# Substitutions in a minibinder against a Succinatimonas YscF-family protein

The target was a YscF-family type III secretion system protein from Succinatimonas.

Target sequence: MEISGSSFADMIKTGMDNMSEKAEQMKEKMANISSLDSTEDQQAALLEMQFEMGQYNAVMELTANLVKSLSESIKSISQKVS

Starting minibinder: SPPENEIIVKTLKEILNILIIIWNFLVKIFNSEPYSPEDYKKVEKIAEKFKKLVEQAKNSDDKTELIELLDELIDLIEELIKIINQ

Co-folded model of the target and the binder:
């Protein structure tokens, strides 16, 4: 592992692993929502899923922004070395 | 000039490591959702190219080559994000 001593890269990996697990749990919850006993339970599950979907979407947006920031860093380095 | 070049190469290698972590996360996300057979084939092809470019970047000490390889890796990551978000 090229980055075994890097705490920043380890923190990113841990956060991303946690979000992958949440995405799988959300998929399972969505598949089971129709089997709940009451409308109140179904509405509560939908509200929870909307909150979790918001978290998932925020992480995907942050990931895209991180990639953009890294691209800009490479561009900056490229300008200095040419 | 060797100390400045060494710092630049080290920085580019750190960016490489972060891109690998992002890629592995995105692959996990992609594999956790149903996609068309065509999308699976497209991602498989992107992943093959990603793997080859990573090996080239790991074996390079040339800052110009590393910059080009990292730009290509970023393009592949952005393509995977686009497939995930469709």
């Amino acid at each position: 592992m090229e980055i075994s001593g890097s705490s920043f890269a380890d923190m990113i990996k841990t956060g991303m692993d946690n979000m992958s697990e949440k995405a799988e749990q959300m998929k399972e919850k969505m598949a089971n929502i129709s089997s709940l006993d009451s409308t109140e339970d179904q509405q509560a599950a939908l509200l929870e899923m909307q909150f979790e979907m918001g978290q998932y979407n925020a992480v995907m947006e942050l990931t895209a922004n991180l990639v953009k920031s890294l691209s800009e860093s490479i561009k900056s380095i490229s300008q200095k070395v040419s | 000039s060797p100390p400045e070049n060494e710092i630049i190469v080290k920085t580019l290698k750190e960016i490489l490591n972060i891109l690998i972590i992002i890629w592995n996360f995105l692959v996990k996300i992609f594999n956790s959702e149903p996609y068309s057979p065509e999308d699976y084939k497209k991602v498989e092809k992107i992943a093959e190219k990603f793997k080859k470019l990573v090996e080239q970047a790991k074996n390079s000490d040339d800052k110009t080559e590393l910059i080009e390889l990292l730009d290509e890796l970023i393009d592949l990551i952005e393509e995977l994000i686009k497939i995930i978000n469709q």

All structures and outcomes described here were computed predictions, not laboratory measurements.

## N17S

The binder substitution N17S scored level with the starting design, which remained the parent sequence, the best design so far. Neither asparagine nor the smaller serine made steady target contact from this position in helix 1.

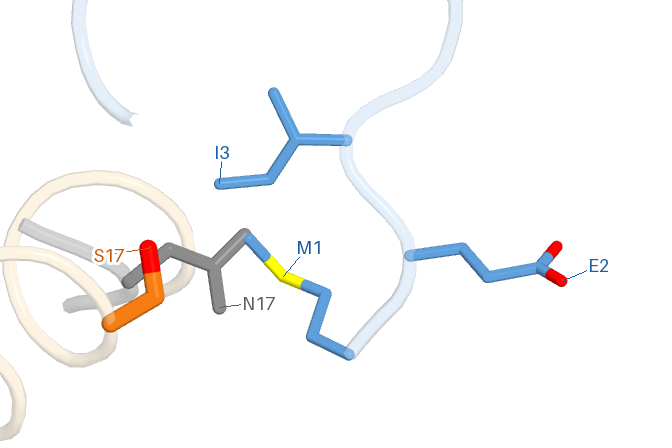
N17S near target M1, E2 and I3, with the old side chain gray, the new one orange and target residues blue. Only one of the repeated predictions is pictured each time, with dashes for its possible hydrogen bonds; only those that persist from model to model count as bonds in the text.

## K63I

The predicted effect of K63I was neutral, and it was not retained. In helix 3, isoleucine lay against target V81 as lysine had, suggesting that either hydrocarbon surface could serve. Binder I74 lost contact with target I74.

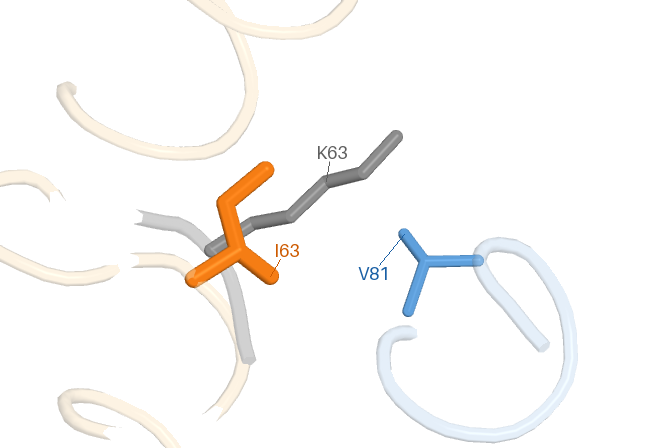
K63I beside target V81.

## I8V + E33D

I8V + E33D left the modelled interface about as good as before, and the parent sequence stood. Valine preserved the helix 1 contact with target V81. In the loop after that helix, the shorter aspartate only grazed target Y56, giving up the hydrogen bond made by E33 at no evident net cost.

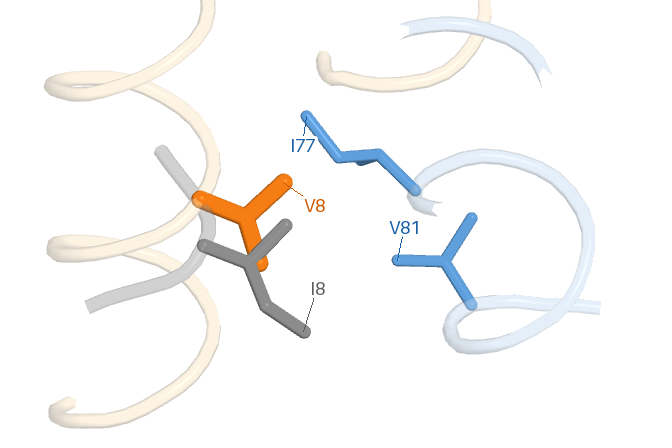
I8V with target I77 and V81.

## N17A + D71E

This variant scored about the same as the parent sequence and was set aside. Alanine, like asparagine, made no steady target contact. In helix 3, the longer glutamate rested against target I74, which aspartate had only brushed, while binder E78 lost contact with target V67.

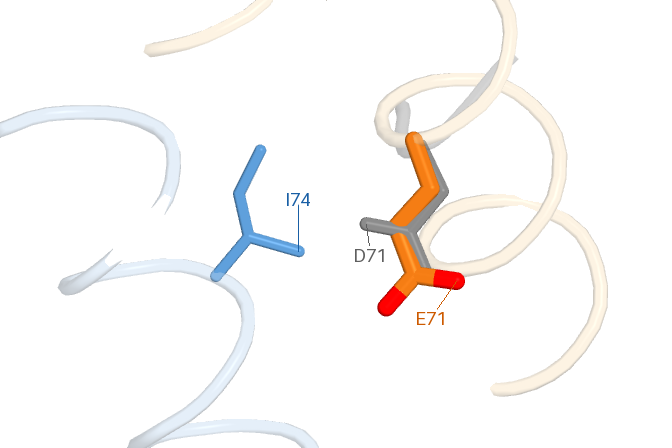
D71E beside target I74.

## N17L + K28N + K63I

No appreciable change in binding was predicted for N17L + K28N + K63I, so none was kept. Leucine reached target A9, and I63 maintained contact with target V81. In helix 1, N28 still met target S20 but, being uncharged, lost lysine's salt bridge to target D17. Binder I74 also lost target I74. The salt bridge may have mattered little, or the leucine may have compensated.

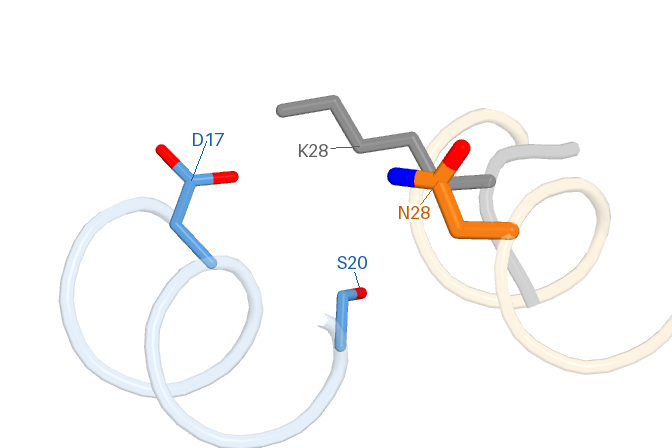
K28N with target D17 and S20.

## I67H + D71W + E78M

The modelled interface deteriorated with I67H + D71W + E78M, and the variant was discarded. All three lay in helix 3. Histidine kept isoleucine's contact with target S78 and added both packing and a backbone hydrogen bond at target I74. Tryptophan spread over target S71, I74 and K75, while methionine retained target V67. However, binder I8 lost target V81. The neighboring rings may have shifted how the helices met, although no substitution could be blamed individually.

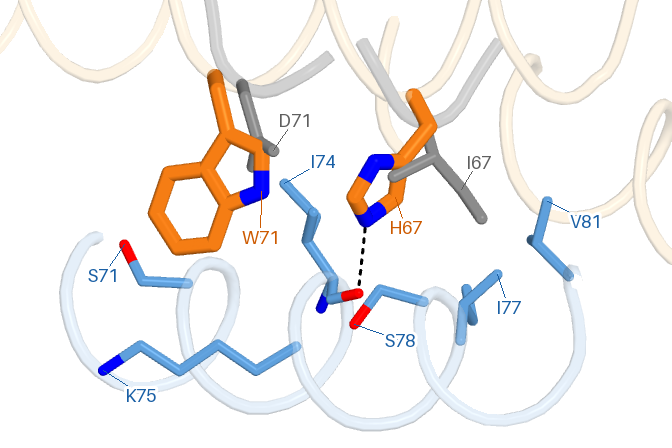
I67H and D71W with target S71, I74, K75, I77, S78 and V81.

## I8V + E14K + L19P

I8V + E14K + L19P scored far below the parent sequence and was dropped. The binder could no longer be placed confidently on the target. Previously, I8 had contacted target V81, E14 had no steady partner, and L19 had skimmed target L70. Proline, which lacks the amide hydrogen needed within a helix, plausibly disrupted helix 1. I8V had been tolerated earlier, but an effect of the E14K charge reversal could not be excluded.

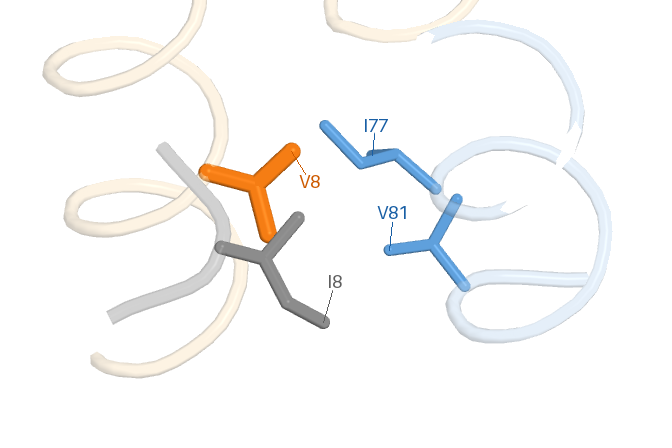
I8V with target I77 and V81.

## E33F

The predicted effect of E33F was positive, and this variant became the parent sequence. Glutamate had hydrogen-bonded to target Y56, whereas phenylalanine nestled against both Y56 and target A23. Together with the neutral variant containing E33D, this suggested that covering nonpolar surface was worth more here than the hydrogen bond.

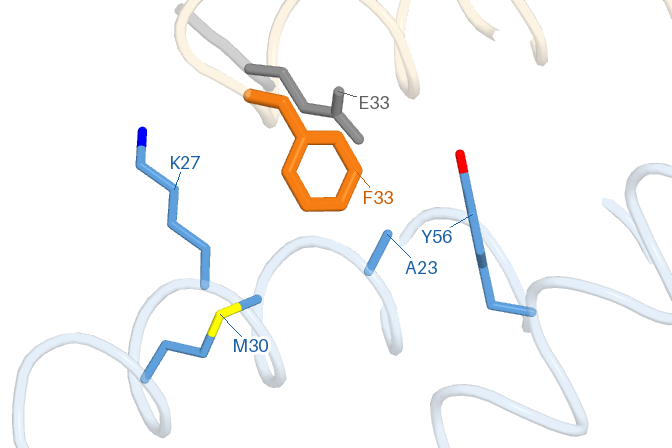
E33F with target A23, K27, M30 and Y56.

## I8T + I22T

I8T + I22T scored on a par with the new parent sequence and was not adopted. T8 only brushed target I77 and V81. Midway along helix 1, T22 kept target M16 but lost isoleucine's contacts with target L66 and V67, and binder I21 lost target I12. The contacts did not explain why smaller, more polar side chains were tolerated.

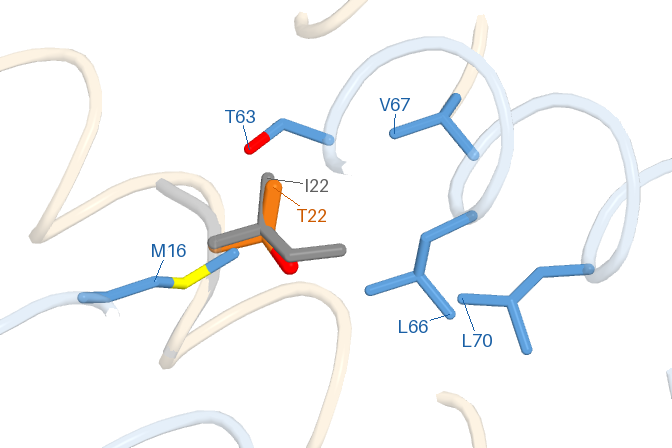
I22T with target M16, T63, L66, V67 and L70.

## D71L

D71L made little predicted difference, leaving the parent sequence in place. Leucine lay against target I74 and K75, where aspartate had scarcely reached I74. Extra nonpolar contact at this position was apparently insufficient by itself.

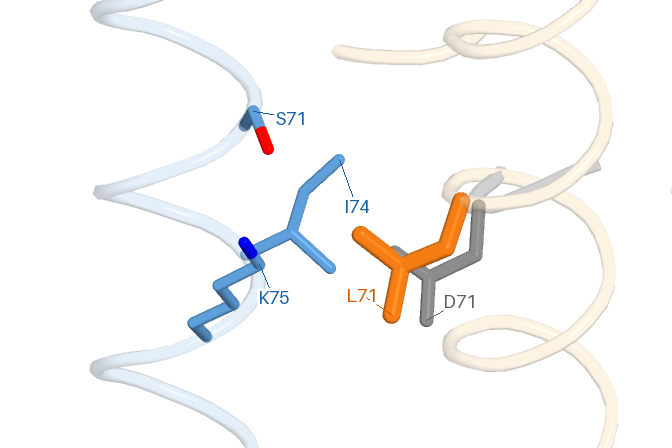
D71L with target S71, I74 and K75.

## F25V

F25V was predicted to impair binding and was rejected. From helix 1, phenylalanine had spanned target M16, M19, S20, V59, M60 and T63; valine reached only M16. Binder I15 and I18 lost target L70, and the salt bridge from K28 to target D17 disappeared. Binder I29, F33 and I84 gained contacts with target M19, M26 and M60, respectively, but these apparently could not make up for a poorly filled hydrophobic site.

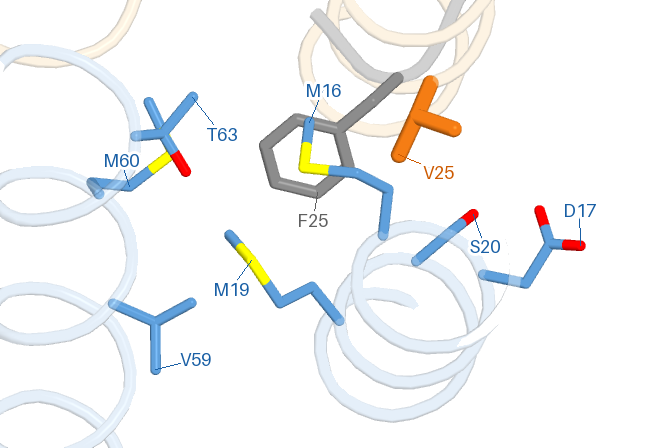
F25V with target M16, D17, M19, S20, V59, M60 and T63.

## V27K + I29M + S32V

The modelled interface improved with V27K + I29M + S32V, and all three were carried forward. They sat near the end of helix 1, where position 27 had no steady target contact before or after. The flexible methionine kept isoleucine's contact with target Y56 and added target S20 and A23. Valine exchanged serine's hydrogen bond to target E24 for packing against target A23, E24 and K27, with a backbone hydrogen bond to the last. Binder I21 lost target I12, and F25 lost target S20. Broader nonpolar coverage was a plausible cause, though no substitution was tested alone.

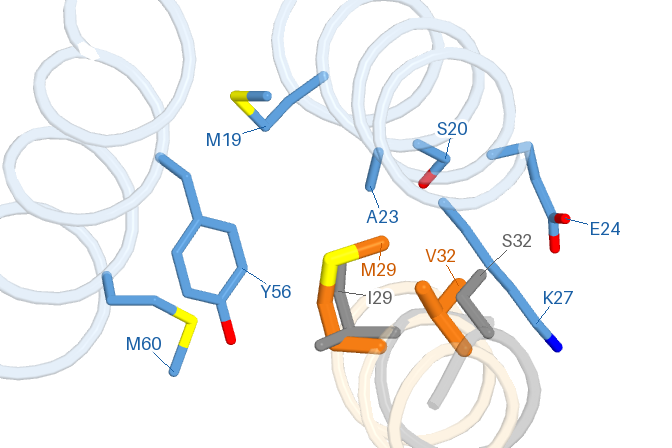
I29M and S32V with target M19, S20, A23, E24, K27, Y56 and M60.

## L19M

With L19M, the predicted effect was negligible, and leucine was kept. Methionine skimmed target L70 and I74, much as leucine had skimmed L70, while binder I15 lost target L70. Unlike proline, methionine suits a helix, consistent with this position serving mainly the binder's fold.

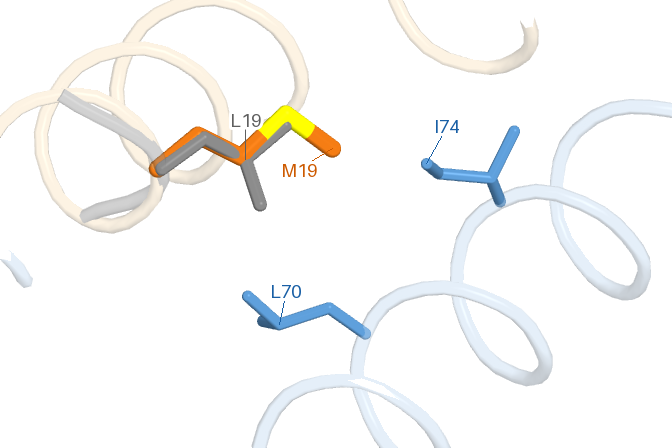
L19M with target L70 and I74.

## N17R + E78Y

N17R + E78Y scored similarly to the parent sequence and went no further. Whereas asparagine had just brushed target A9, arginine lay against it, hydrogen-bonded to the backbone of target S6 and formed a salt bridge with target D10. Tyrosine preserved glutamate's contact with target V67. Binder I21 and F33 gained target I12 and M53, respectively, while F25 lost target M60 and binder I74 lost target I74. The new polar bonds, possibly solvent-exposed, brought no net benefit.

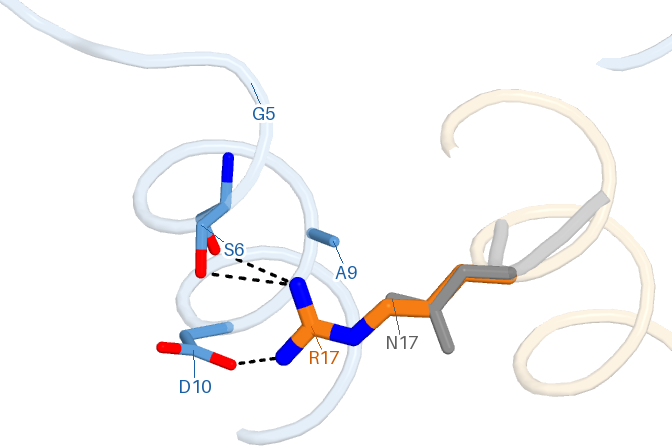
N17R with target G5, S6, A9 and D10.

## F25W

The predicted effect of F25W was negative, so phenylalanine stayed. Tryptophan retained target M16, M19, V59 and M60, added T63, and hydrogen-bonded to target S20 and the M16 backbone. Binder E14 also reached target G5, and I18 and I21 reached target I12. These gains did not explain the decline. Since valine had also fared worse, the site may have suited phenylalanine's size and shape particularly well.

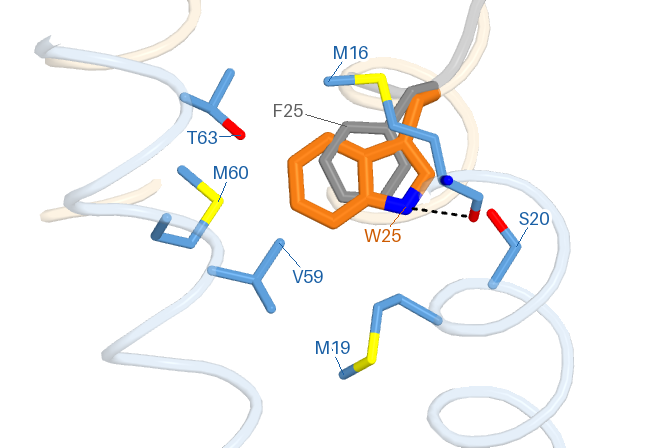
F25W with target M16, M19, S20, V59, M60 and T63.

## D71E + N85M

D71E + N85M was predicted to improve binding, and both were retained. Glutamate again made fuller contact with target I74. At the end of helix 3, methionine settled against target M60, which asparagine had only grazed. Binder F25 exchanged target M60 for S20 and T63, M29 gained a backbone hydrogen bond with target Y56, and I15 and I18 lost target L70. The earlier neutral variant containing D71E pointed toward the hydrophobic methionine as the cause, but N85M was never tested alone.

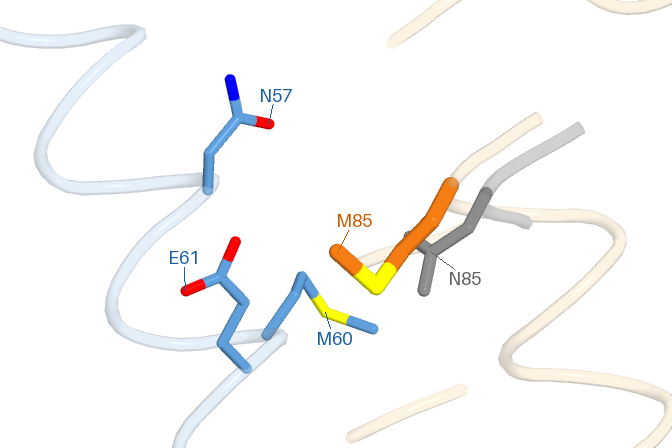
N85M with target N57, M60 and E61.

## Final design and target preferences

The best design carried V27K + I29M + S32V + E33F + D71E + N85M. It scored far above the starting design, with a confidently predicted interface.

Final sequence: SPPENEIIVKTLKEILNILIIIWNFLKKMFNVFPYSPEDYKKVEKIAEKFKKLVEQAKNSDDKTELIELLEELIDLIEELIKIIMQ

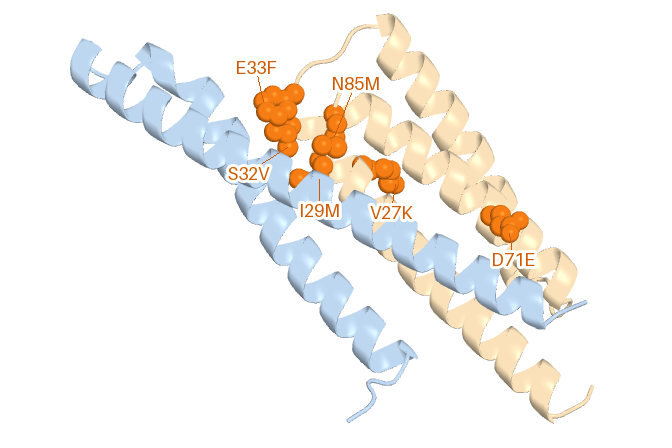
The final complex, with the target pale blue, the binder pale orange and side chains that differ from the start as orange spheres.

The predictions favored a largely hydrophobic face on binder helices 1 and 3. At position 25, phenylalanine was preferred to both valine and tryptophan against target M16, M19, V59 and T63. Nonpolar I8, L12, I15, I18, I21, I22 and L26 lined helix 1, although positions 8 and 22 tolerated threonine. Binder I67, L70, I74, I77 and I81 covered the target helix from M60 to S78.

The gains accompanied nonpolar side chains near target A23, Y56 and M60: phenylalanine at binder position 33, the only improvement isolated, then methionine at 29, valine at 32 and methionine at 85. Positions 17 and 63 were permissive, and neither adding nor removing a salt bridge coincided with a clear change. The predictions argued against resizing F25 and, less conclusively, against proline within helix 1 or bulky rings together at positions 67 and 71.